Designing a minibinder against Leptospira NosL

The target is the accessory protein NosL from Leptospira. Its binding site is made mostly of loops, with a helix contributing several polar residues.

Target sequence: MKNRIYYSSLIILILSVGCAKNEPILPEAGREQCQYCSMSIVDFRFHAQFLTQKGRRYYFDSIECLQSYIRENQPAIRSIWVSDFENPGKMLLEPNAVFVQSESIHSPMGRGLGAFRSLERAKSYLTLHTGILIQ

Starting sequence of the 90-residue binder: GRKIRVRGIATVTPNPYNRKYRMIAHLIDEDGRPRDLVFIAKPIGERLYSARVFDSKEMREIGTAIFRAPEDLEKIREPIDIEVDVEVNQ

Backbone model:
């Protein structure tokens, strides 16, 4: 007799795998550890995270730590989010963020890297603080 | 691995959630070369710490260190003088 029911059941099972939502999930302060440097994540001016193609989420205490992790491990990334330096914990999709490097930005690893929600906000910051836009 | 001796000023940022301490340090090696390093330290004894060491300009882990601090790092509120041997990764 026919086994077509098994194919329908298999399709449903396959579709349930990898259900992680493609959106940022803000961790509670101190709950998650930076995947690169191991410090607990508490300063949400600099928080960064990514979701892998397999649906695993990785958290970082800084943009620099996220960048170093990616450079060293080359994970298969679906999306990257970075916190707006001016609105801590308000997560930006990384391609839409504008990055500034400045000595006035006291980032966790000391590189002075901060993310801004727009070019206008980044330029406004740079009218008051010495720094550069990072491509 | 190779060892380098560095000395200078460090600023300590404690993290009470997991008992790790970030030290941003502006140091000089024995040849007088500047070494801007970050230590991520954990306690392993009385004022004794084991740390992962990062080059802050390259943003890359370069080695490890074991050192004794002048005080418990959780009590430090001002920059401190440090002198540390760093075991550099090959």
């Amino acid at each position: 007799m026919k086994n077509r029911i098994y194919y329908s059941s298999l399709i449903i099972l396959i579709l349930s795998v990898g259900c992680a939502k493609n959106e940022p999930i803000l961790p509670e302060a101190g709950r998650e550890q930076c995947q690169y440097c191991s410090m607990s994540i508490v300063d949400f001016r600099f928080h960064a995270q990514f979701l892998t193609q397999k649906g695993r989420r990785y958290y970082f205490d800084s943009i620099e730590c996220l960048q170093s992790y990616i450079r060293e491990n080359q994970p298969a990334i679906r999306s990257i989010w970075v916190s707006d330096f001016e609105n801590p914990g308000k997560m930006l999709l990384e391609p839409n963020a504008v990055f500034v490097q400045s000595e006035s930005i006291h980032s966790p690893m000391g590189r002075g890297l901060g993310a801004f929600r727009s070019l206008e906000r980044a330029k406004s910051y740079l009218t008051l603080h010495t720094g550069i836009l990072i491509q | 691995g190779r060892k380098i001796r560095v000395r200078g000023i460090a600023t300590v940022t404690p993290n009470p959630y997991n008992r790790k301490y970030r030290m941003i340090a502006h140091l000089i090696d024995e040849d007088g070369r500047p070494r801007d390093l970050v230590f991520i330290a954990k306690p392993i004894g009385e004022r004794l710490y084991s740390a992962r060491v990062f080059d802050s300009k390259e943003m890359r882990e370069i080695g490890t260190a074991i050192f004794r601090a002048p005080e418990d790092l959780e009590k430090i509120r001002e920059p401190i003088d440090i002198e540390v041997d760093v075991e550099v990764n090959q």

Every structure and outcome here comes from computer prediction, and none has been measured in a lab. Each mutant is made from the baseline, the best design so far, and compared with it. All mutations are in the binder.

What happens on changing asparagine 18 to leucine, arginine 22 to tryptophan and valine 38 to phenylalanine? Predicted binding is greatly reduced, and the mutant cannot be placed reliably on the target. In the baseline, loop residue Asn18 hydrogen-bonds to target Ser38 and Ser40. On the binder's strands, Arg22 forms a salt bridge with target Asp61 and contacts target Met39 and Pro108, while Val38 rests against target Met109. Lost polar bonds or added bulk could be responsible.

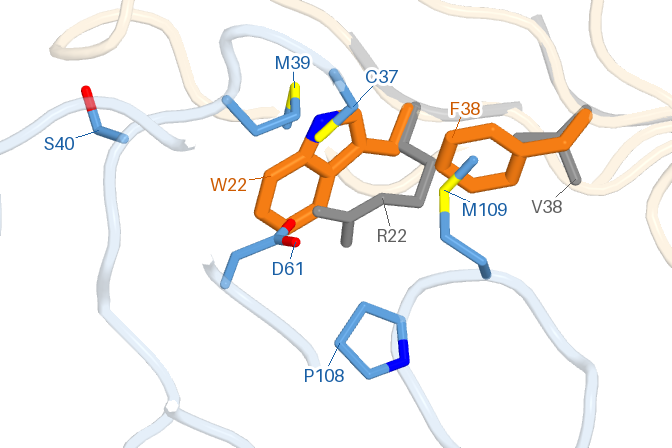
Arginine 22 to tryptophan and valine 38 to phenylalanine, overlaid on the baseline's pose, with old side chains gray, new ones orange and target residues, including Met39, Asp61 and Met109, blue. Only one of the repeated predictions is pictured each time, with dashes for its possible hydrogen bonds; only those that persist from model to model count as bonds in the text.

How does tyrosine 21 to phenylalanine fare? Predicted binding is unchanged, so the baseline stays. Either ring at this strand position only grazes target Met39, which suggests that the hydroxyl contributes little.

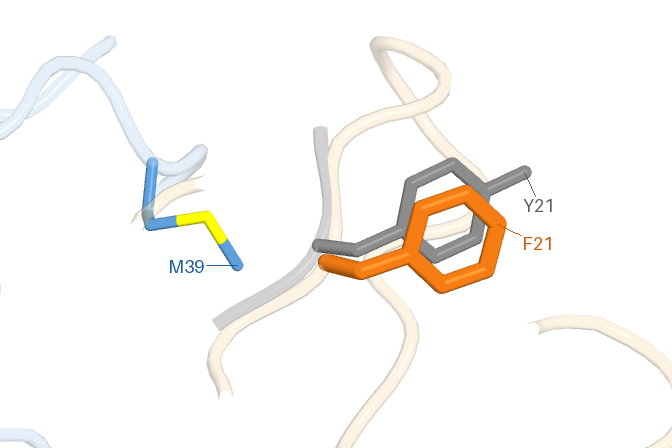
Tyrosine 21 to phenylalanine, beside target Met39.

What about asparagine 18 to glutamate with glutamate 71 to isoleucine? The pair is expected to enhance affinity and becomes the baseline. Glu18 keeps a hydrogen bond to target Ser40 and adds one to its backbone, while binder Lys20 takes over the bond to the backbone of target Ser38. Binder loop position 71 makes no lasting contact in either form. The rearranged bonds may explain the gain, though neither mutation is tested alone.

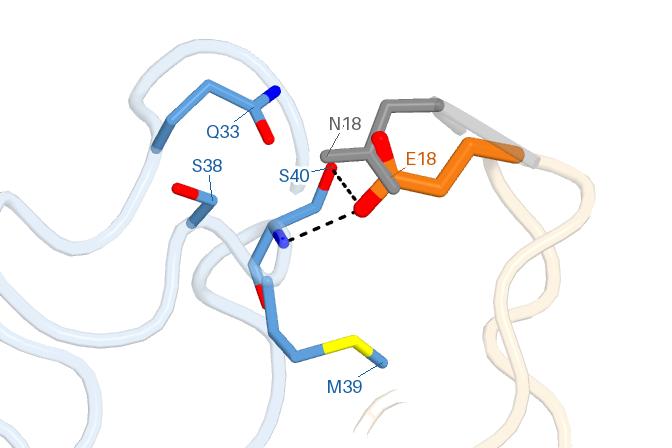
Asparagine 18 to glutamate, with target Gln33, Ser38, Met39 and Ser40.

What follows from lysine 20 to serine plus phenylalanine 54 to glutamate? Predicted binding is sharply reduced, with no dependable bound structure. Loop residue Lys20 normally contacts target Ser38 and Met39, and strand residue Phe54 lies against target Tyr36, Cys37 and Met109. A carboxylate probably suits that hydrophobic patch poorly, but both mutations may contribute.

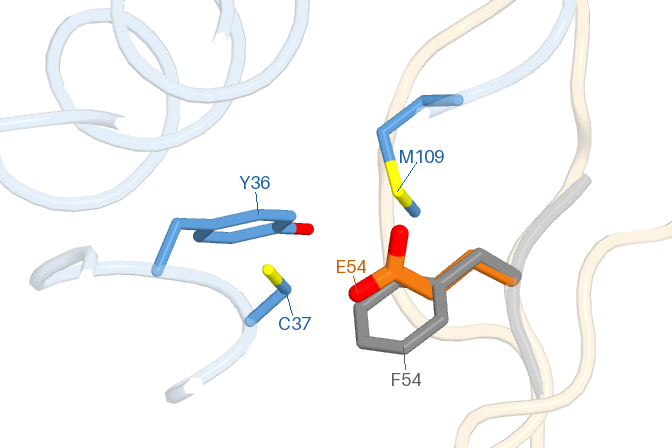
Phenylalanine 54 to glutamate, overlaid on the baseline's pose near target Tyr36, Cys37 and Met109.

How do glutamate 18 to lysine, serine 56 to proline and aspartate 81 to asparagine act together? They are expected to reduce affinity. Binder position 18 loses its bonds to target Ser40, and nearby Lys20 loses its bond to target Ser38. In another loop, Pro56 lacks the bond that Ser56 makes to the backbone of target Met109. Strand position 81 has no stable contact either way. The lost bonds offer a plausible cause without singling out a mutation.

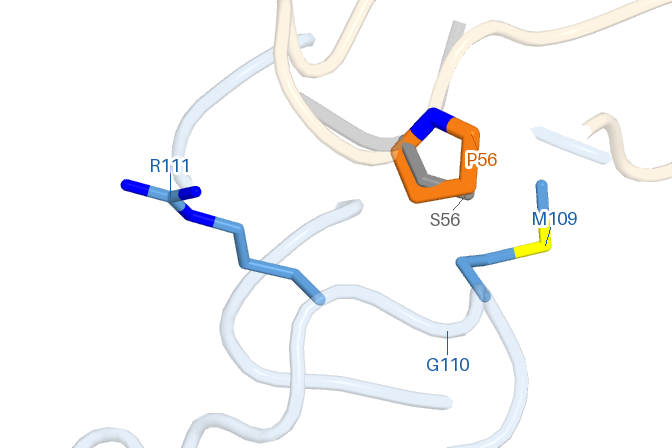
Serine 56 to proline, beside target Met109, Gly110 and Arg111.

What does asparagine 15 to aspartate do? Predicted binding is greatly improved, and the mutation is carried forward. In this loop, Asn15 only leans on target Met39, whereas Asp15 also meets target Ser40 and hydrogen-bonds to its side chain and backbone. A carboxylate is a good acceptor for both hydroxyl and amide groups. Binder Pro16 and Tyr17 gain contacts with target Val42 and Ser40, respectively, suggesting a better seated loop. Some contacts are lost, including binder Arg22's salt bridge and one Glu18 hydrogen bond.

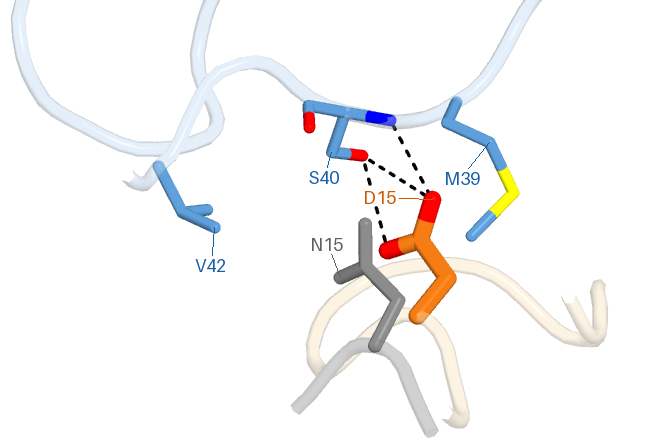
Asparagine 15 to aspartate, with target Met39, Ser40 and Val42.

What comes of lysine 75 to glutamate? Expected affinity stays about level, and the baseline stands. Neither side chain at this loop position engages the target, which probably explains why reversing the charge matters little.

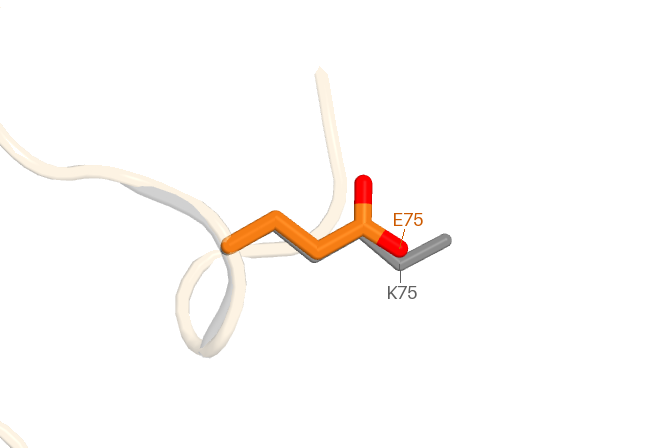
Lysine 75 to glutamate, with no target residue near enough to show.

How does the binder respond to lysine 20 to alanine with arginine 22 to tryptophan? Its predicted binding is greatly reduced, and no reliable complex emerges. Alanine cannot reproduce lysine's side-chain bonding to target Ser38, and a rigid tryptophan may fit badly where arginine lies along target Met39 and bonds to the target's Pro108 backbone. Both mutants containing Trp22 fare very poorly, although each carries other mutations.

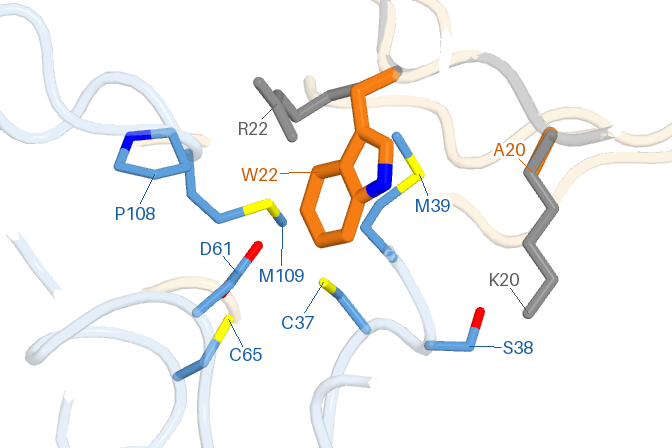
Arginine 22 to tryptophan and lysine 20 to alanine, overlaid on the baseline's pose near target Ser38, Met39, Asp61 and Pro108.

What is the effect of valine 38 to phenylalanine and glutamate 61 to isoleucine? These two strand mutations reduce predicted binding. Phe38 still touches target Met109, but binder Phe54 loses contact with that methionine and with target Cys37, perhaps through crowding. Binder position 61 also loses its backbone hydrogen bond to target Tyr36. Either loss could matter.

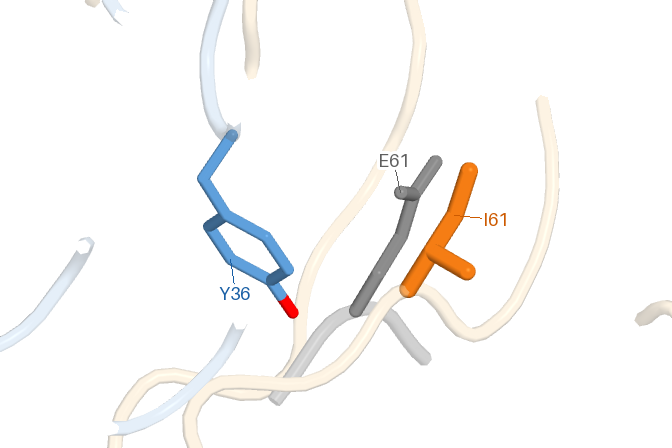
Glutamate 61 to isoleucine, beside target Tyr36.

What happens with tyrosine 17 to leucine? Predicted binding is reduced. The loop's tyrosine spreads across target Ala29, Gly30, Ser40 and Val42, while leucine reaches only the glycine. This surface seems to need a broader, flatter side chain.

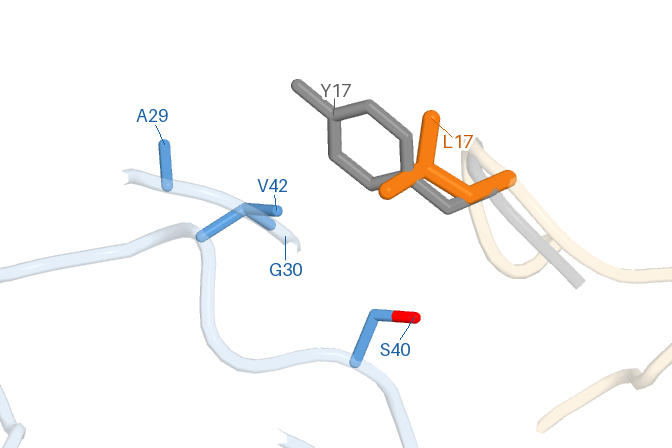
Tyrosine 17 to leucine, with target Ala29, Gly30, Ser40 and Val42.

How about proline 34 to glutamate? It leaves predicted binding essentially unchanged and is not kept. This strand position has no persistent target contact before or after.

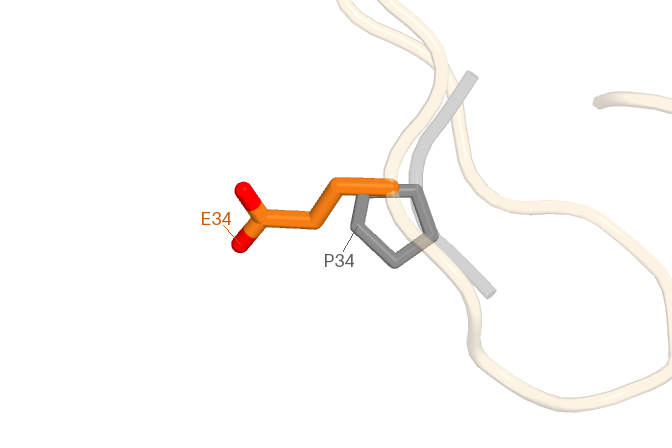
Proline 34 to glutamate, with no target residue within drawing range.

Where does tyrosine 17 to phenylalanine leave the design? Predicted binding is unchanged, and Tyr17 stays. Phenylalanine covers the same target residues as tyrosine. Taken with the leucine result, this suggests that the aromatic ring matters and the hydroxyl is dispensable.

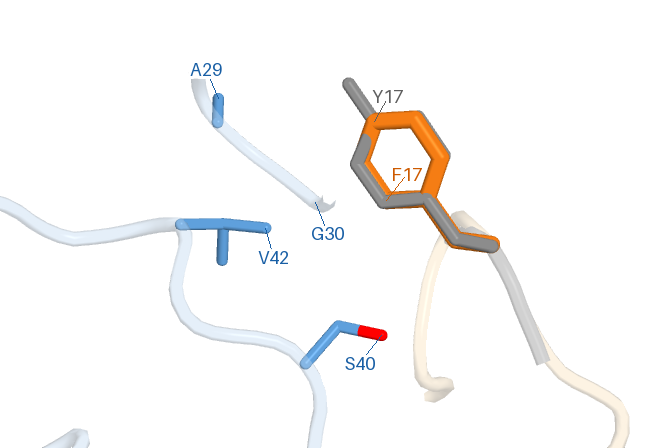
Tyrosine 17 to phenylalanine, with target Ala29, Gly30, Ser40 and Val42.

What if tyrosine 17 to phenylalanine comes with arginine 22 to methionine and phenylalanine 54 to methionine? The combination is expected to reduce affinity severely, and its placement on the target is uncertain. Since Phe17 is tolerated alone, suspicion falls on the methionines. One removes the charged group that bonds to the backbone of target Pro108, and the other removes the ring against target Tyr36, Cys37 and Met109.

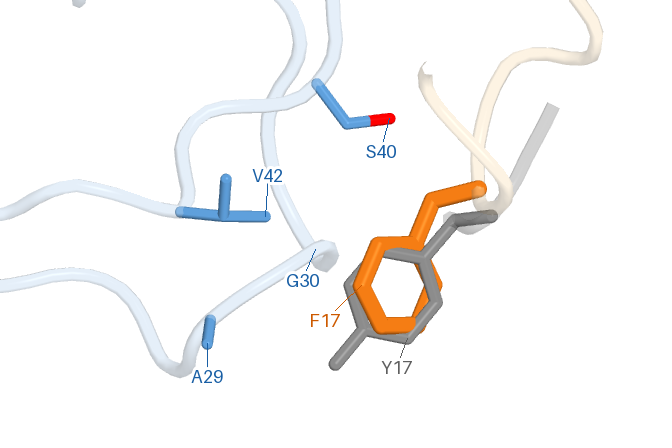
Tyrosine 17 to phenylalanine, overlaid on the baseline's pose near target Ala29, Gly30, Ser40 and Val42.

What does lysine 20 to serine do alone? It reduces predicted binding. Lysine bonds to both the side chain and backbone of target Ser38, whereas serine, apparently too short, merely brushes target Met39. The drop is smaller than when Glu54 accompanies it, hinting that Glu54 carries its own cost, though the baselines differ.

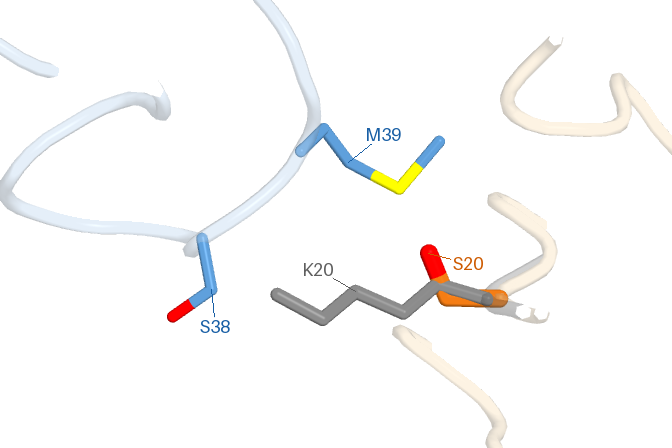
Lysine 20 to serine, beside target Ser38 and Met39.

How do serine 56 to proline, lysine 57 to glutamate and glutamate 61 to phenylalanine fare? Predicted binding is improved, and all three enter the baseline. Pro56 settles against target Gly110 and Arg111, where serine makes only glancing contact, and position 57 remains at the fringe of that arginine. Phe61 keeps the backbone bond to target Tyr36 and adds packing against it and target Cys37. Binder Arg22 also regains its salt bridge. The added nonpolar contact plausibly helps, but the credit belongs to the group, especially as Pro56 also appears in an earlier, less favorable combination.

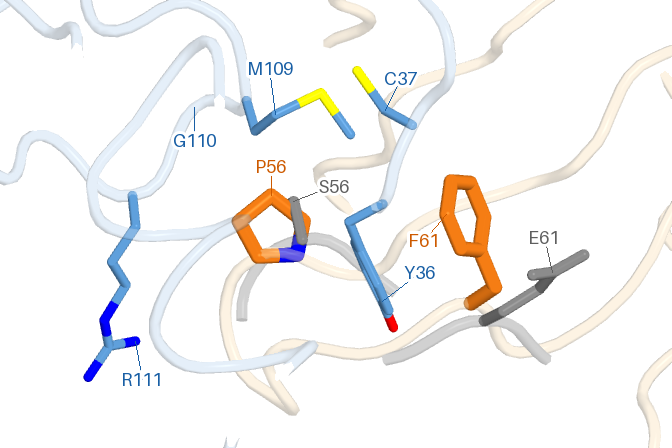
Glutamate 61 to phenylalanine and serine 56 to proline, with target Tyr36, Cys37, Gly110 and Arg111.

What is the effect of glutamate 18 to lysine by itself? Predicted binding is about the same, so Glu18 remains. By now the glutamate hardly reaches the target. Lysine gains contact with target Gln33, while binder Lys20 loses its bond to the backbone of target Ser38. Position 18 may matter less once binder Asp15 holds target Ser40.

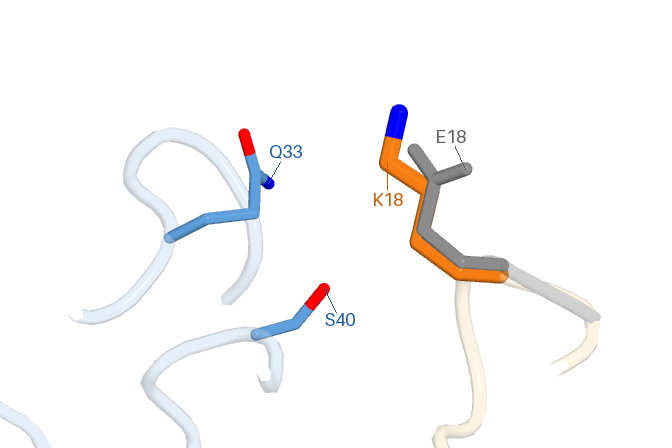
Glutamate 18 to lysine, with target Gln33 and Ser40.

What results from proline 56 to valine with arginine 60 to tyrosine? This mutant is expected to reduce affinity. Val56 keeps contact with target Gly110 but loses target Arg111, and strand position 60 only skims the target in either form. Binder Arg22 loses its salt bridge, and binder Phe61 its packing against target Tyr36, suggesting a wider shift that either mutation could cause.

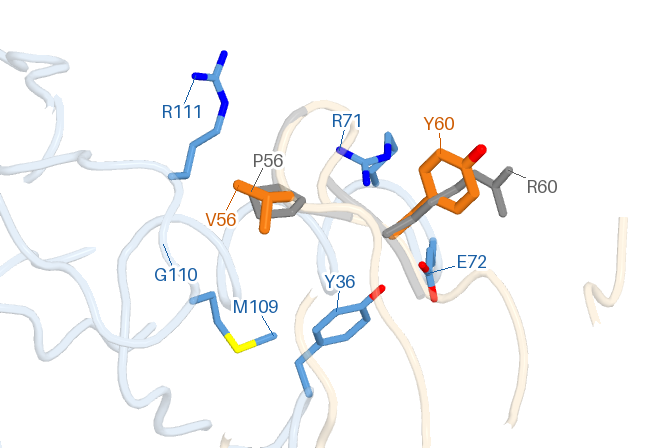
Proline 56 to valine and arginine 60 to tyrosine, with target Tyr36, Arg71, Glu72, Gly110 and Arg111.

The best design overall carries Asp15, Glu18, Pro56, Glu57, Phe61 and Ile71. Its predicted binding is greatly improved over the start, and its interface is modelled with confidence.

Final sequence: GRKIRVRGIATVTPDPYERKYRMIAHLIDEDGRPRDLVFIAKPIGERLYSARVFDPEEMRFIGTAIFRAPIDLEKIREPIDIEVDVEVNQ

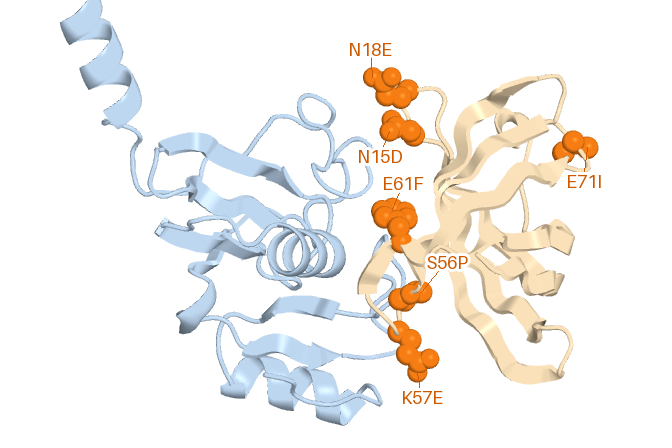
The whole final complex, with the target pale blue, the binder pale orange and side chains that differ from the start as orange spheres.

The predictions favor a binder loop that grips the target from Ser38 to Val42. It needs aspartate at position 15 to accept hydrogen bonds from target Ser40, an aromatic ring at 17, and a long donor such as lysine at 20 to reach target Ser38. Single mutations support each of these choices.

Evidence for the rest comes from combined mutations. It favors binder Arg22 facing target Asp61 and Pro108, and a hydrophobic surface of binder Val38, Ile40, Phe54 and Phe61 over target Tyr36, Cys37 and Met109, with binder Pro56 beside target Gly110 and Arg111. Ile40 is never varied, nor is binder Met59, whose backbone bonds to the target helix. The predictions argue against leucine at binder position 17 and short side chains at 20 and, less certainly, against replacing Arg22 or Phe54 or enlarging Val38. Adding negative charge away from the interface, at binder position 34 or 75, brings no expected benefit.